Tuning a minibinder against a DUF3224 protein

The starting design was an 84-residue minibinder that laid its third strand alongside a strand of its target, a DUF3224 domain-containing protein from Actinomycetes. All structures and binding changes here were computed, not measured.

Target: MTTHATGTFAFANWDESTVGEAGDGLKLARATVTNSFSGTLEAERTTCEYAITYFTDKTGVCAGYELVTGTLGGRTGSFVFVQHGAFGEDGKIHCSLEVVPGSGTGELAGLTGKGGFVAMTGQSTTPYSFEYDLG

Starting binder: SLLAELRRFRDRPGPVEADSPEEMLRLAEALEELAREMDGEASENLREAAERVRRGAREGKSLRVFFFPAEDGRPVVRRIVERN

Backbone model:
């Protein structure tokens, strides 16, 4: 049975470094960030990192992993989201979320799930949603 | 001055750019001064940002530092990006 999760998260400590550059604006970057989730998922100060490809200074894609420890739907444990995102000149970052199968611990053992969010450049908080299943 | 701009922070977040060692030093000093005007987590946030800026300067980097409003309207650094 899948359950719908919704809420918001706030980011902090986004620290981004250039990994490599080619001409014409093509750049590989890396970022770390700490998120705090509220709503169906409640977790503080997650550990998240991204690899980012910039096609220009305003457009690109990213992929990342986020280690979450907290409470999902009243059940406590940890798990990892894998994420893939894309961003353009409209200031939106569209990102998918998927629970890495096998990553759930504690009361979240066996957790699977998929969803996403759309973040806005310049806003520190973002709504999220995903569907999850505990078997 | 940079410190004066940070004190007049608006709700609209935007980067402060530092593209030279001199600009990086001035940004770090401004963050440190502002941190001394605050306490607790707000002060720590600004001191940590200053340390990051000084590290970037030693590594020959340029930075953009993004400020967001706290509940009381004071600036909080939530994002630091190298270059461009």
């Amino acid at each position: 049975m899948t359950t719908h999760a919704t809420g918001t998260f706030a980011f902090a400590n986004w620290d981004e470094s250039t990994v490599g550059e080619a001409g014409d604006g093509l750049k590989l970057a890396r970022a770390t960030v700490t998120n705090s989730f509220s709503g169906t998922l409640e977790a503080e100060r997650t550990t998240c990192e991204y690899a980012i490809t910039y096609f220009t200074d305003k457009t690109g894609v990213c992929a990342g992993y986020e280690l979450v420890t907290g409470t999902l739907g009243g059940r406590t444990g940890s798990f990892v989201f894998v994420q893939h995102g894309a961003f353009g000149e409209d200031g939106k970052i569209h990102c998918s979320l998927e629970v890495v199968p096998g990553s759930g611990t504690g009361e979240l053992a066996g957790l699977t799930g998929k969803g996403g969010f759309v973040a806005m450049t310049g806003q520190s908080t973002t709504p999220y949603s995903f569907e999850y299943d505990l078997g | 001055s940079l410190l004066a701009e940070l004190r007049r922070f608006r709700d609209r977040p935007g980067p402060v750019e530092a593209d030279s060692p001199e600009e990086m030093l001035r940004l770090a000093e401004a963050l440190e001064e502002l941190a001394r005007e605050m306490d607790g987590e707000a002060s720590e946030n600004l001191r940590e940002a200053a340390e990051r800026v000084r590290r970037g300067a030693r590594e020959g980097k340029s930075l953009r530092v993004f400020f967001f409003p706290a509940e009381d309207g004071r600036p909080v650094v939530r994002r630091i990006v190298e270059r461009n």

Binder residues R78, I80 and E82 paired through backbone hydrogen bonds with target N13, W14 and E16. From the binder's third helix, R52 reached target D15, while F68, on its second strand, rested against target F11 and the G122–S124 loop. Each round mutated the baseline, meaning the best binder so far.

Round 1. V76->T changed a residue with no steady target contact, and E82->F replaced a glutamate hydrogen-bonded to target S17 and the T18 backbone. Predicted affinity decreased sharply, and no reliable pose emerged. Losing those polar contacts may have mattered, though neither mutation was tested alone.

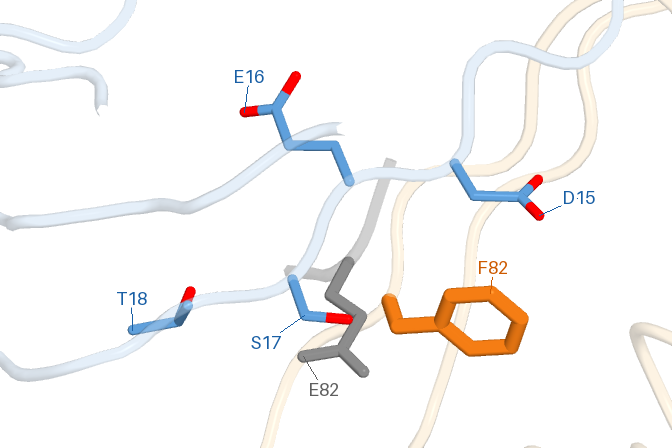
E82->F near target D15, E16, S17 and T18, with the old side chain gray, the new one orange and target residues blue. Each close-up shows one of several predicted models, with close polar atoms joined by dashes; the text follows the consensus of the predictions, so the two can differ.

Round 2. V81->R put a long, positive side chain where valine had leaned on target E16. The result was a large decrease in predicted affinity. The binder could not be placed with confidence, leaving no contacts to explain why an apparent charge match failed.

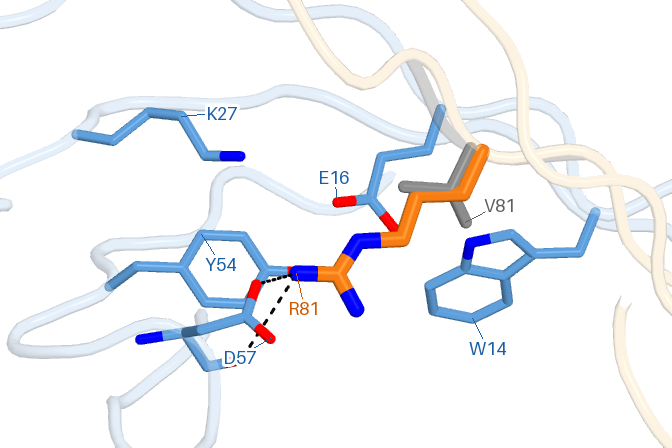
V81->R near target W14, E16 and K27.

Round 3. R78->I replaced an arginine that touched target F11 and S124 and hydrogen-bonded to F11's backbone. I80->K changed the residue paired with target W14 and E16. Predicted affinity decreased steeply, with no dependable pose. Either mutation could have disturbed the strand pairing.

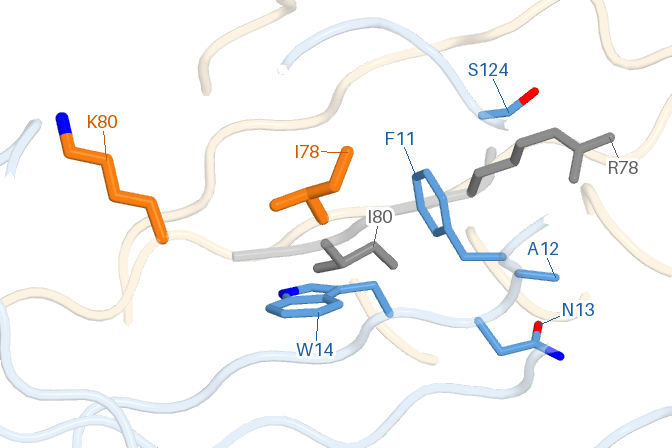
R78->I and I80->K overlaid on the earlier pose, near target F11, W14 and S124.

Round 4. F68->N removed the ring lying against target F11 and G122–S124, and N84->E changed a terminal residue that grazed target K27. Predicted affinity decreased. N68 made no steady contact, while E84 sat against target E21, so lost packing and charge repulsion were both plausible causes.

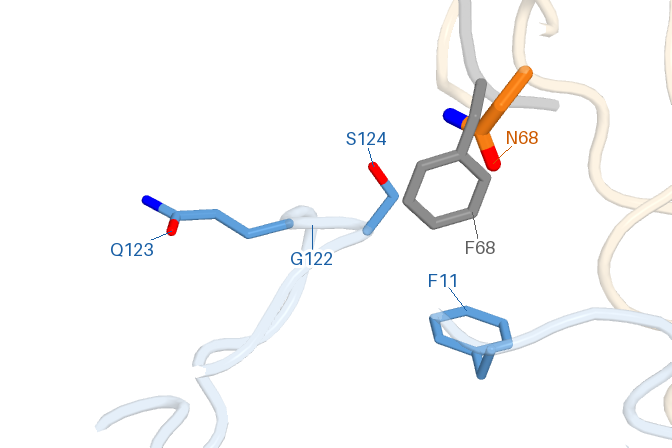
F68->N beside target F11 and G122–S124.

Round 5. R78->Q shortened and neutralized the side chain touching target F11 and S124, while N84->W added bulk near target K27. A large decrease in predicted affinity followed, and the pose became uncertain. Glutamine may have lacked arginine's reach, although the tryptophan could also have contributed.

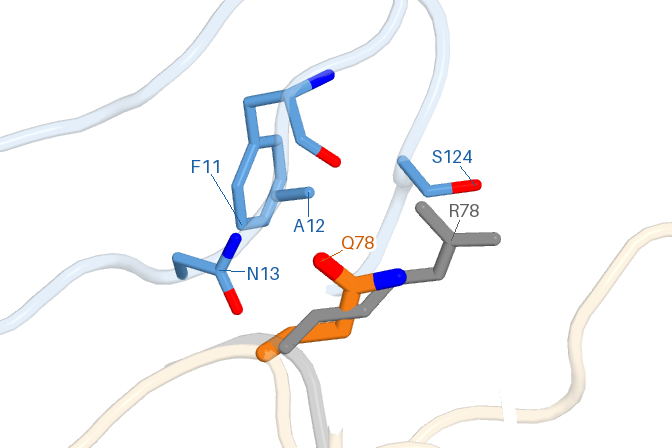
R78->Q beside target F11, N13 and S124.

Round 6. F68->Y and R78->S altered two residues that both touched target F11 and S124. Together they decreased predicted affinity. Y68 only brushed target F11 and G122, and S78 kept the strand pairing but lost the hydrogen bond to F11. New contacts elsewhere, including a salt bridge from binder E41 to target R45, apparently did not compensate.

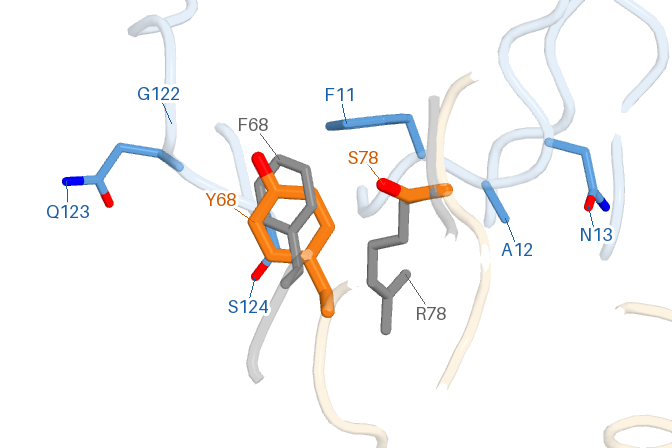
F68->Y and R78->S near target F11, N13 and G122–S124.

Round 7. R79->W replaced an arginine resting on target W14, and R83->Q changed a loop residue without a steady partner. Predicted affinity decreased greatly, and no trustworthy pose remained. Removing two positive charges may have been costly near an acidic target strand.

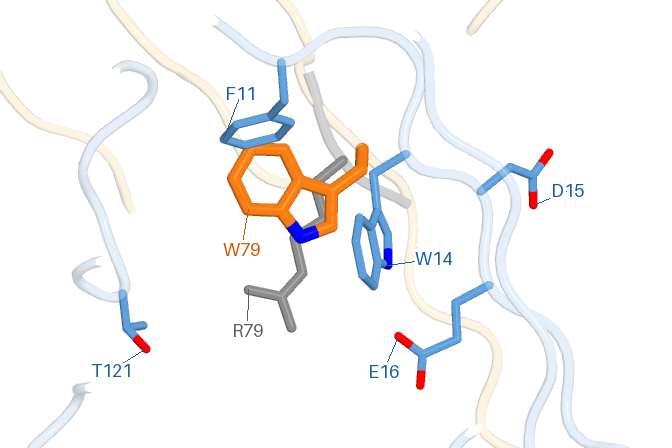
R79->W overlaid on the earlier pose, near target F11, W14 and E16.

Round 8. E82->Y replaced the glutamate bonded to target S17 and T18, while R83->D reversed the charge of its unengaged neighbor. Predicted affinity decreased. Y82 lay against target D15 and S17 and stayed paired with E16, and D83 skimmed target T18 and K27. The missing hydrogen bonds to S17 and T18 probably contributed.

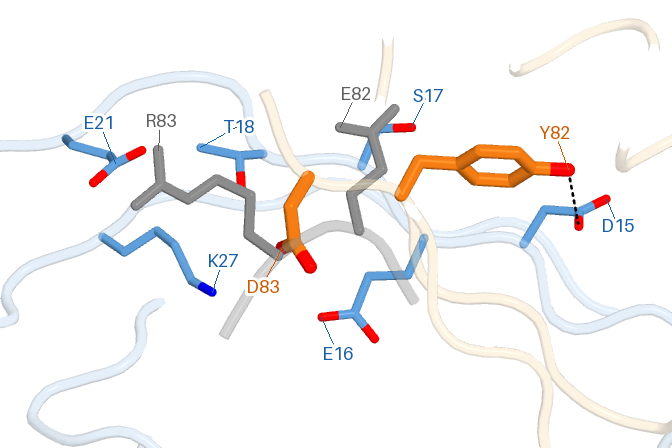
E82->Y and R83->D near target D15, S17, T18 and K27.

Round 9. R52->Y replaced the arginine salt-bridged to target D15, and R83->K made a conservative swap at a position with no steady contact. The decrease in predicted affinity was large. Without a reliable pose the cause was uncertain, but tyrosine could not have supplied that salt bridge.

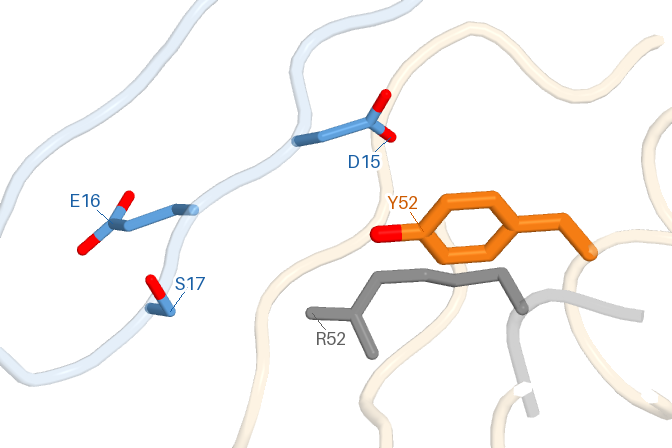
R52->Y beside target D15, E16 and S17.

Round 10. R78->Y, made alone, put a ring where arginine had met target F11 and S124. Predicted affinity decreased sharply, and the binder found no convincing placement. With the earlier substitutions here, this suggested a need for arginine's long, flexible, hydrogen-bonding side chain.

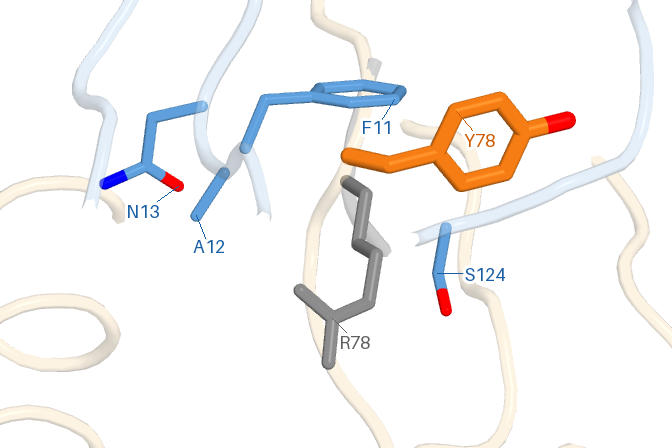
R78->Y beside target F11, N13 and S124.

Round 11. R52->A and R78->Q removed the arginines contacting target D15 and F11, respectively. Predicted affinity decreased heavily, leaving the pose unresolved. Two polar anchors were probably lost at once, though their shares could not be separated.

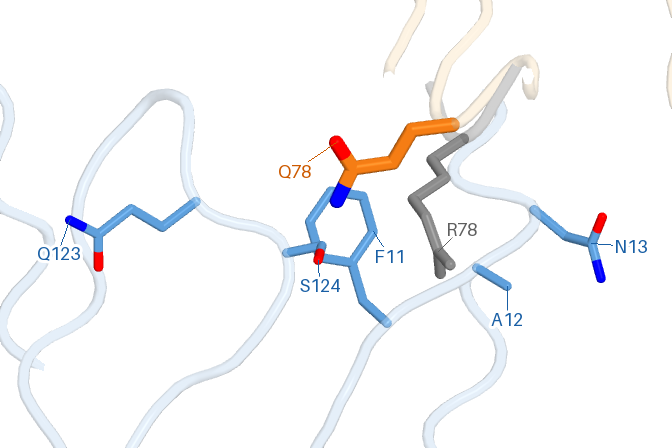
R78->Q overlaid on the earlier pose, near target F11, Q123 and S124.

Round 12. F66->E put a charge on the binder's second strand, where phenylalanine had made no steady target contact. Predicted affinity increased, and this became the baseline. E66 made no steady contact either, and binder E82 lost its hydrogen bond to target S17, so the contacts did not explain the gain.

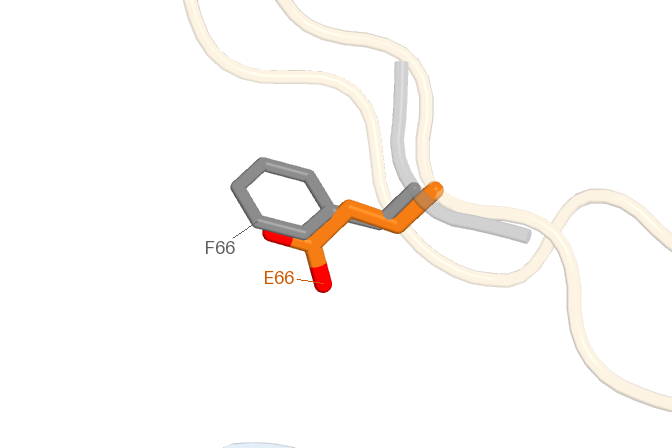
F66->E, with no target residue close enough to draw.

Round 13. F68->I replaced the ring against target F11 and G122–S124, and R79->E reversed the charge resting on target W14. This brought a steep decrease in predicted affinity and no credible pose. Isoleucine may have covered the loop poorly, or glutamate may have repelled target E16.

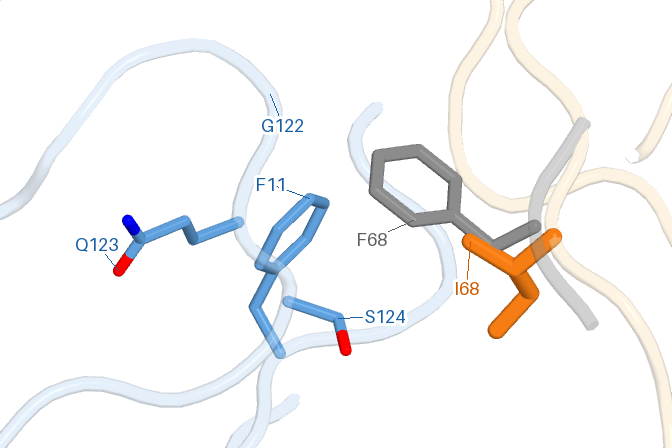
F68->I overlaid on the earlier pose, near target F11 and G122–S124.

Round 14. R52->N changed the salt-bridge partner of target D15, and I80->M changed the residue paired with target W14 and E16. Predicted affinity decreased greatly, with no secure placement. Likely causes were the lost charge, the loss of a strand-favoring branched side chain, or both.

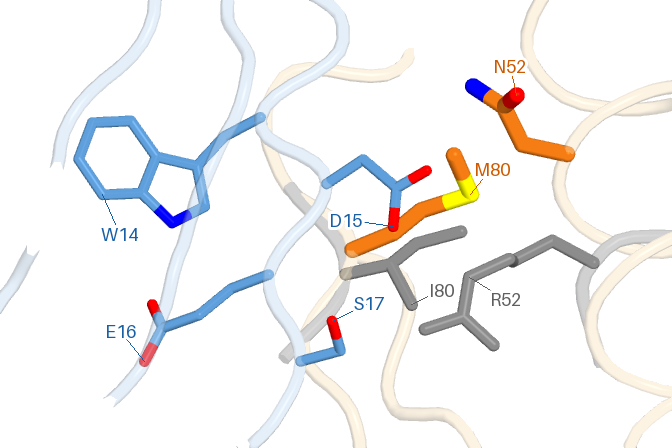
R52->N and I80->M near target W14, D15, E16 and S17.

Round 15. E82->T shortened the side chain that touched target S17 and hydrogen-bonded to the T18 backbone. Predicted affinity decreased sharply. T82 still touched S17 and made backbone bonds with E16 and T18, but binder R52 no longer nestled against target D15. Backbone pairing apparently could not replace glutamate's side chain.

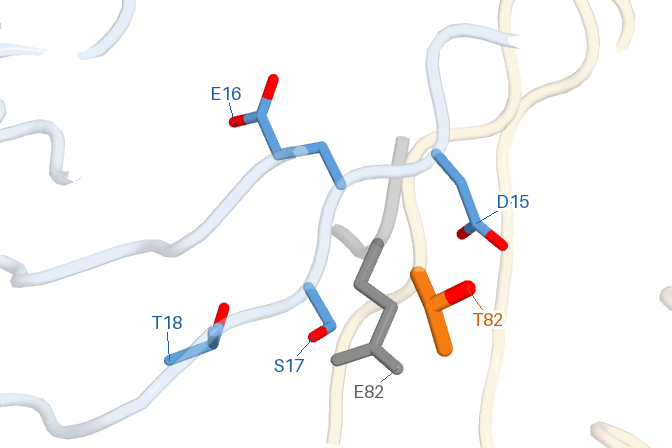
E82->T beside target D15, E16, S17 and T18.

Round 16. F68->W enlarged the ring against target F11 and G122–S124, and R83->L changed the loop residue lacking steady contacts. The pair increased predicted affinity and joined E66 in the baseline. W68 rested on target G122, L83 grazed target K27, and binder R78 gained a hydrogen bond to the target's S124 backbone. The larger ring may have seated the binder better against that loop, but neither mutation was isolated.

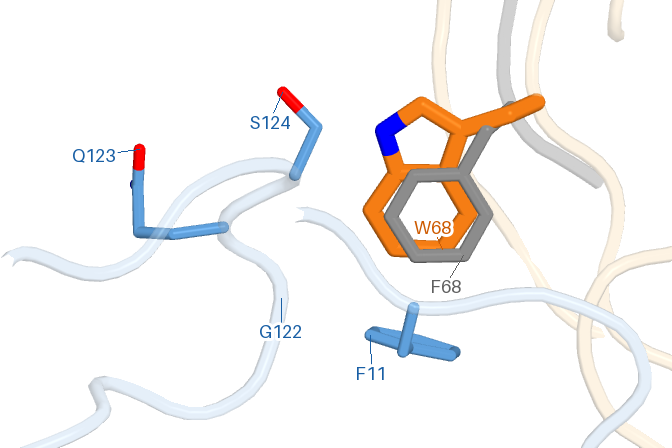
F68->W beside target F11 and G122–S124.

Round 17. R74->Q changed a residue with no steady contact, and V81->R again replaced the valine against target E16. Predicted affinity increased, and both were carried forward. R81 lay against E16 despite the nearby positive charge of target K27. Binder R52 and R78 gained hydrogen bonds to the backbones of target E16 and Q123, respectively. Since V81->R alone had failed in round 2, its effect seemingly depended on Q74 or the mutations already kept.

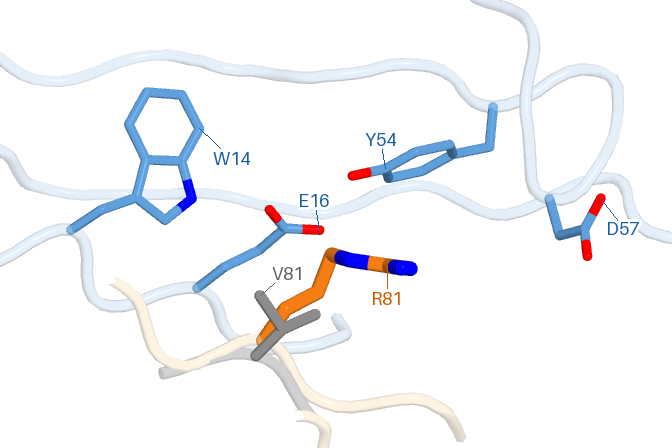
V81->R near target W14, E16, Y54 and D57.

Round 18. W68->F reverted the tryptophan, which by now spanned target G122–S124. E82->R reversed the charge of a residue contacting target E16, S17, T18 and K27. Predicted affinity decreased steeply. F68 regained contact with target F11, but R82 lacked the bonds to T18 and K27, and the hydrogen bonds gained in round 17 vanished. Given round 15, losing glutamate probably contributed.

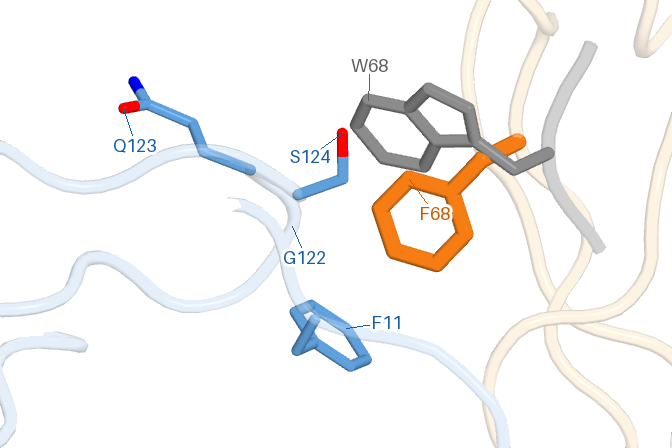
W68->F beside target F11 and G122–S124.

The best design came from round 17 and carried F66->E, F68->W, R74->Q, V81->R and R83->L. Its predicted affinity was far higher than the starting design's, and its interface was modelled with confidence.

Final binder: SLLAELRRFRDRPGPVEADSPEEMLRLAEALEELAREMDGEASENLREAAERVRRGAREGKSLRVEFWPAEDGQPVVRRIRELN

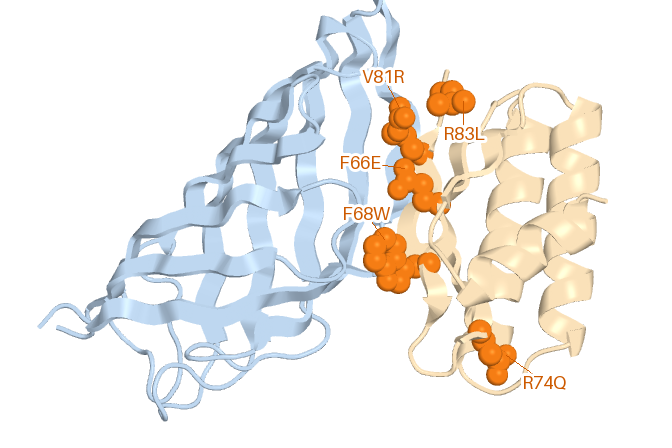
The final complex, with the target pale blue, the binder pale orange and side chains that differ from the start as orange spheres.

The predictions favored a binder strand whose backbone, at positions 78, 80 and 82, paired with target N13, W14 and E16. Around it they favored long, charged side chains: R78 to reach the backbone of target F11, Q123 and S124, R52 to bridge to target D15, and E82 to bond with target T18. Binder R79 and R81 complemented target E16, though arginine at 81 was tolerated only alongside other mutations. Binder position 68 did best with a large, mostly nonpolar ring against the target's G122–S124 loop, tryptophan in the best design.

The predictions argued against replacing binder R78 or E82, where even single mutations were costly. Changing R52, R79 or I80, or placing asparagine, isoleucine or tyrosine at 68, also accompanied lower predicted affinity, although that evidence came only from paired mutations.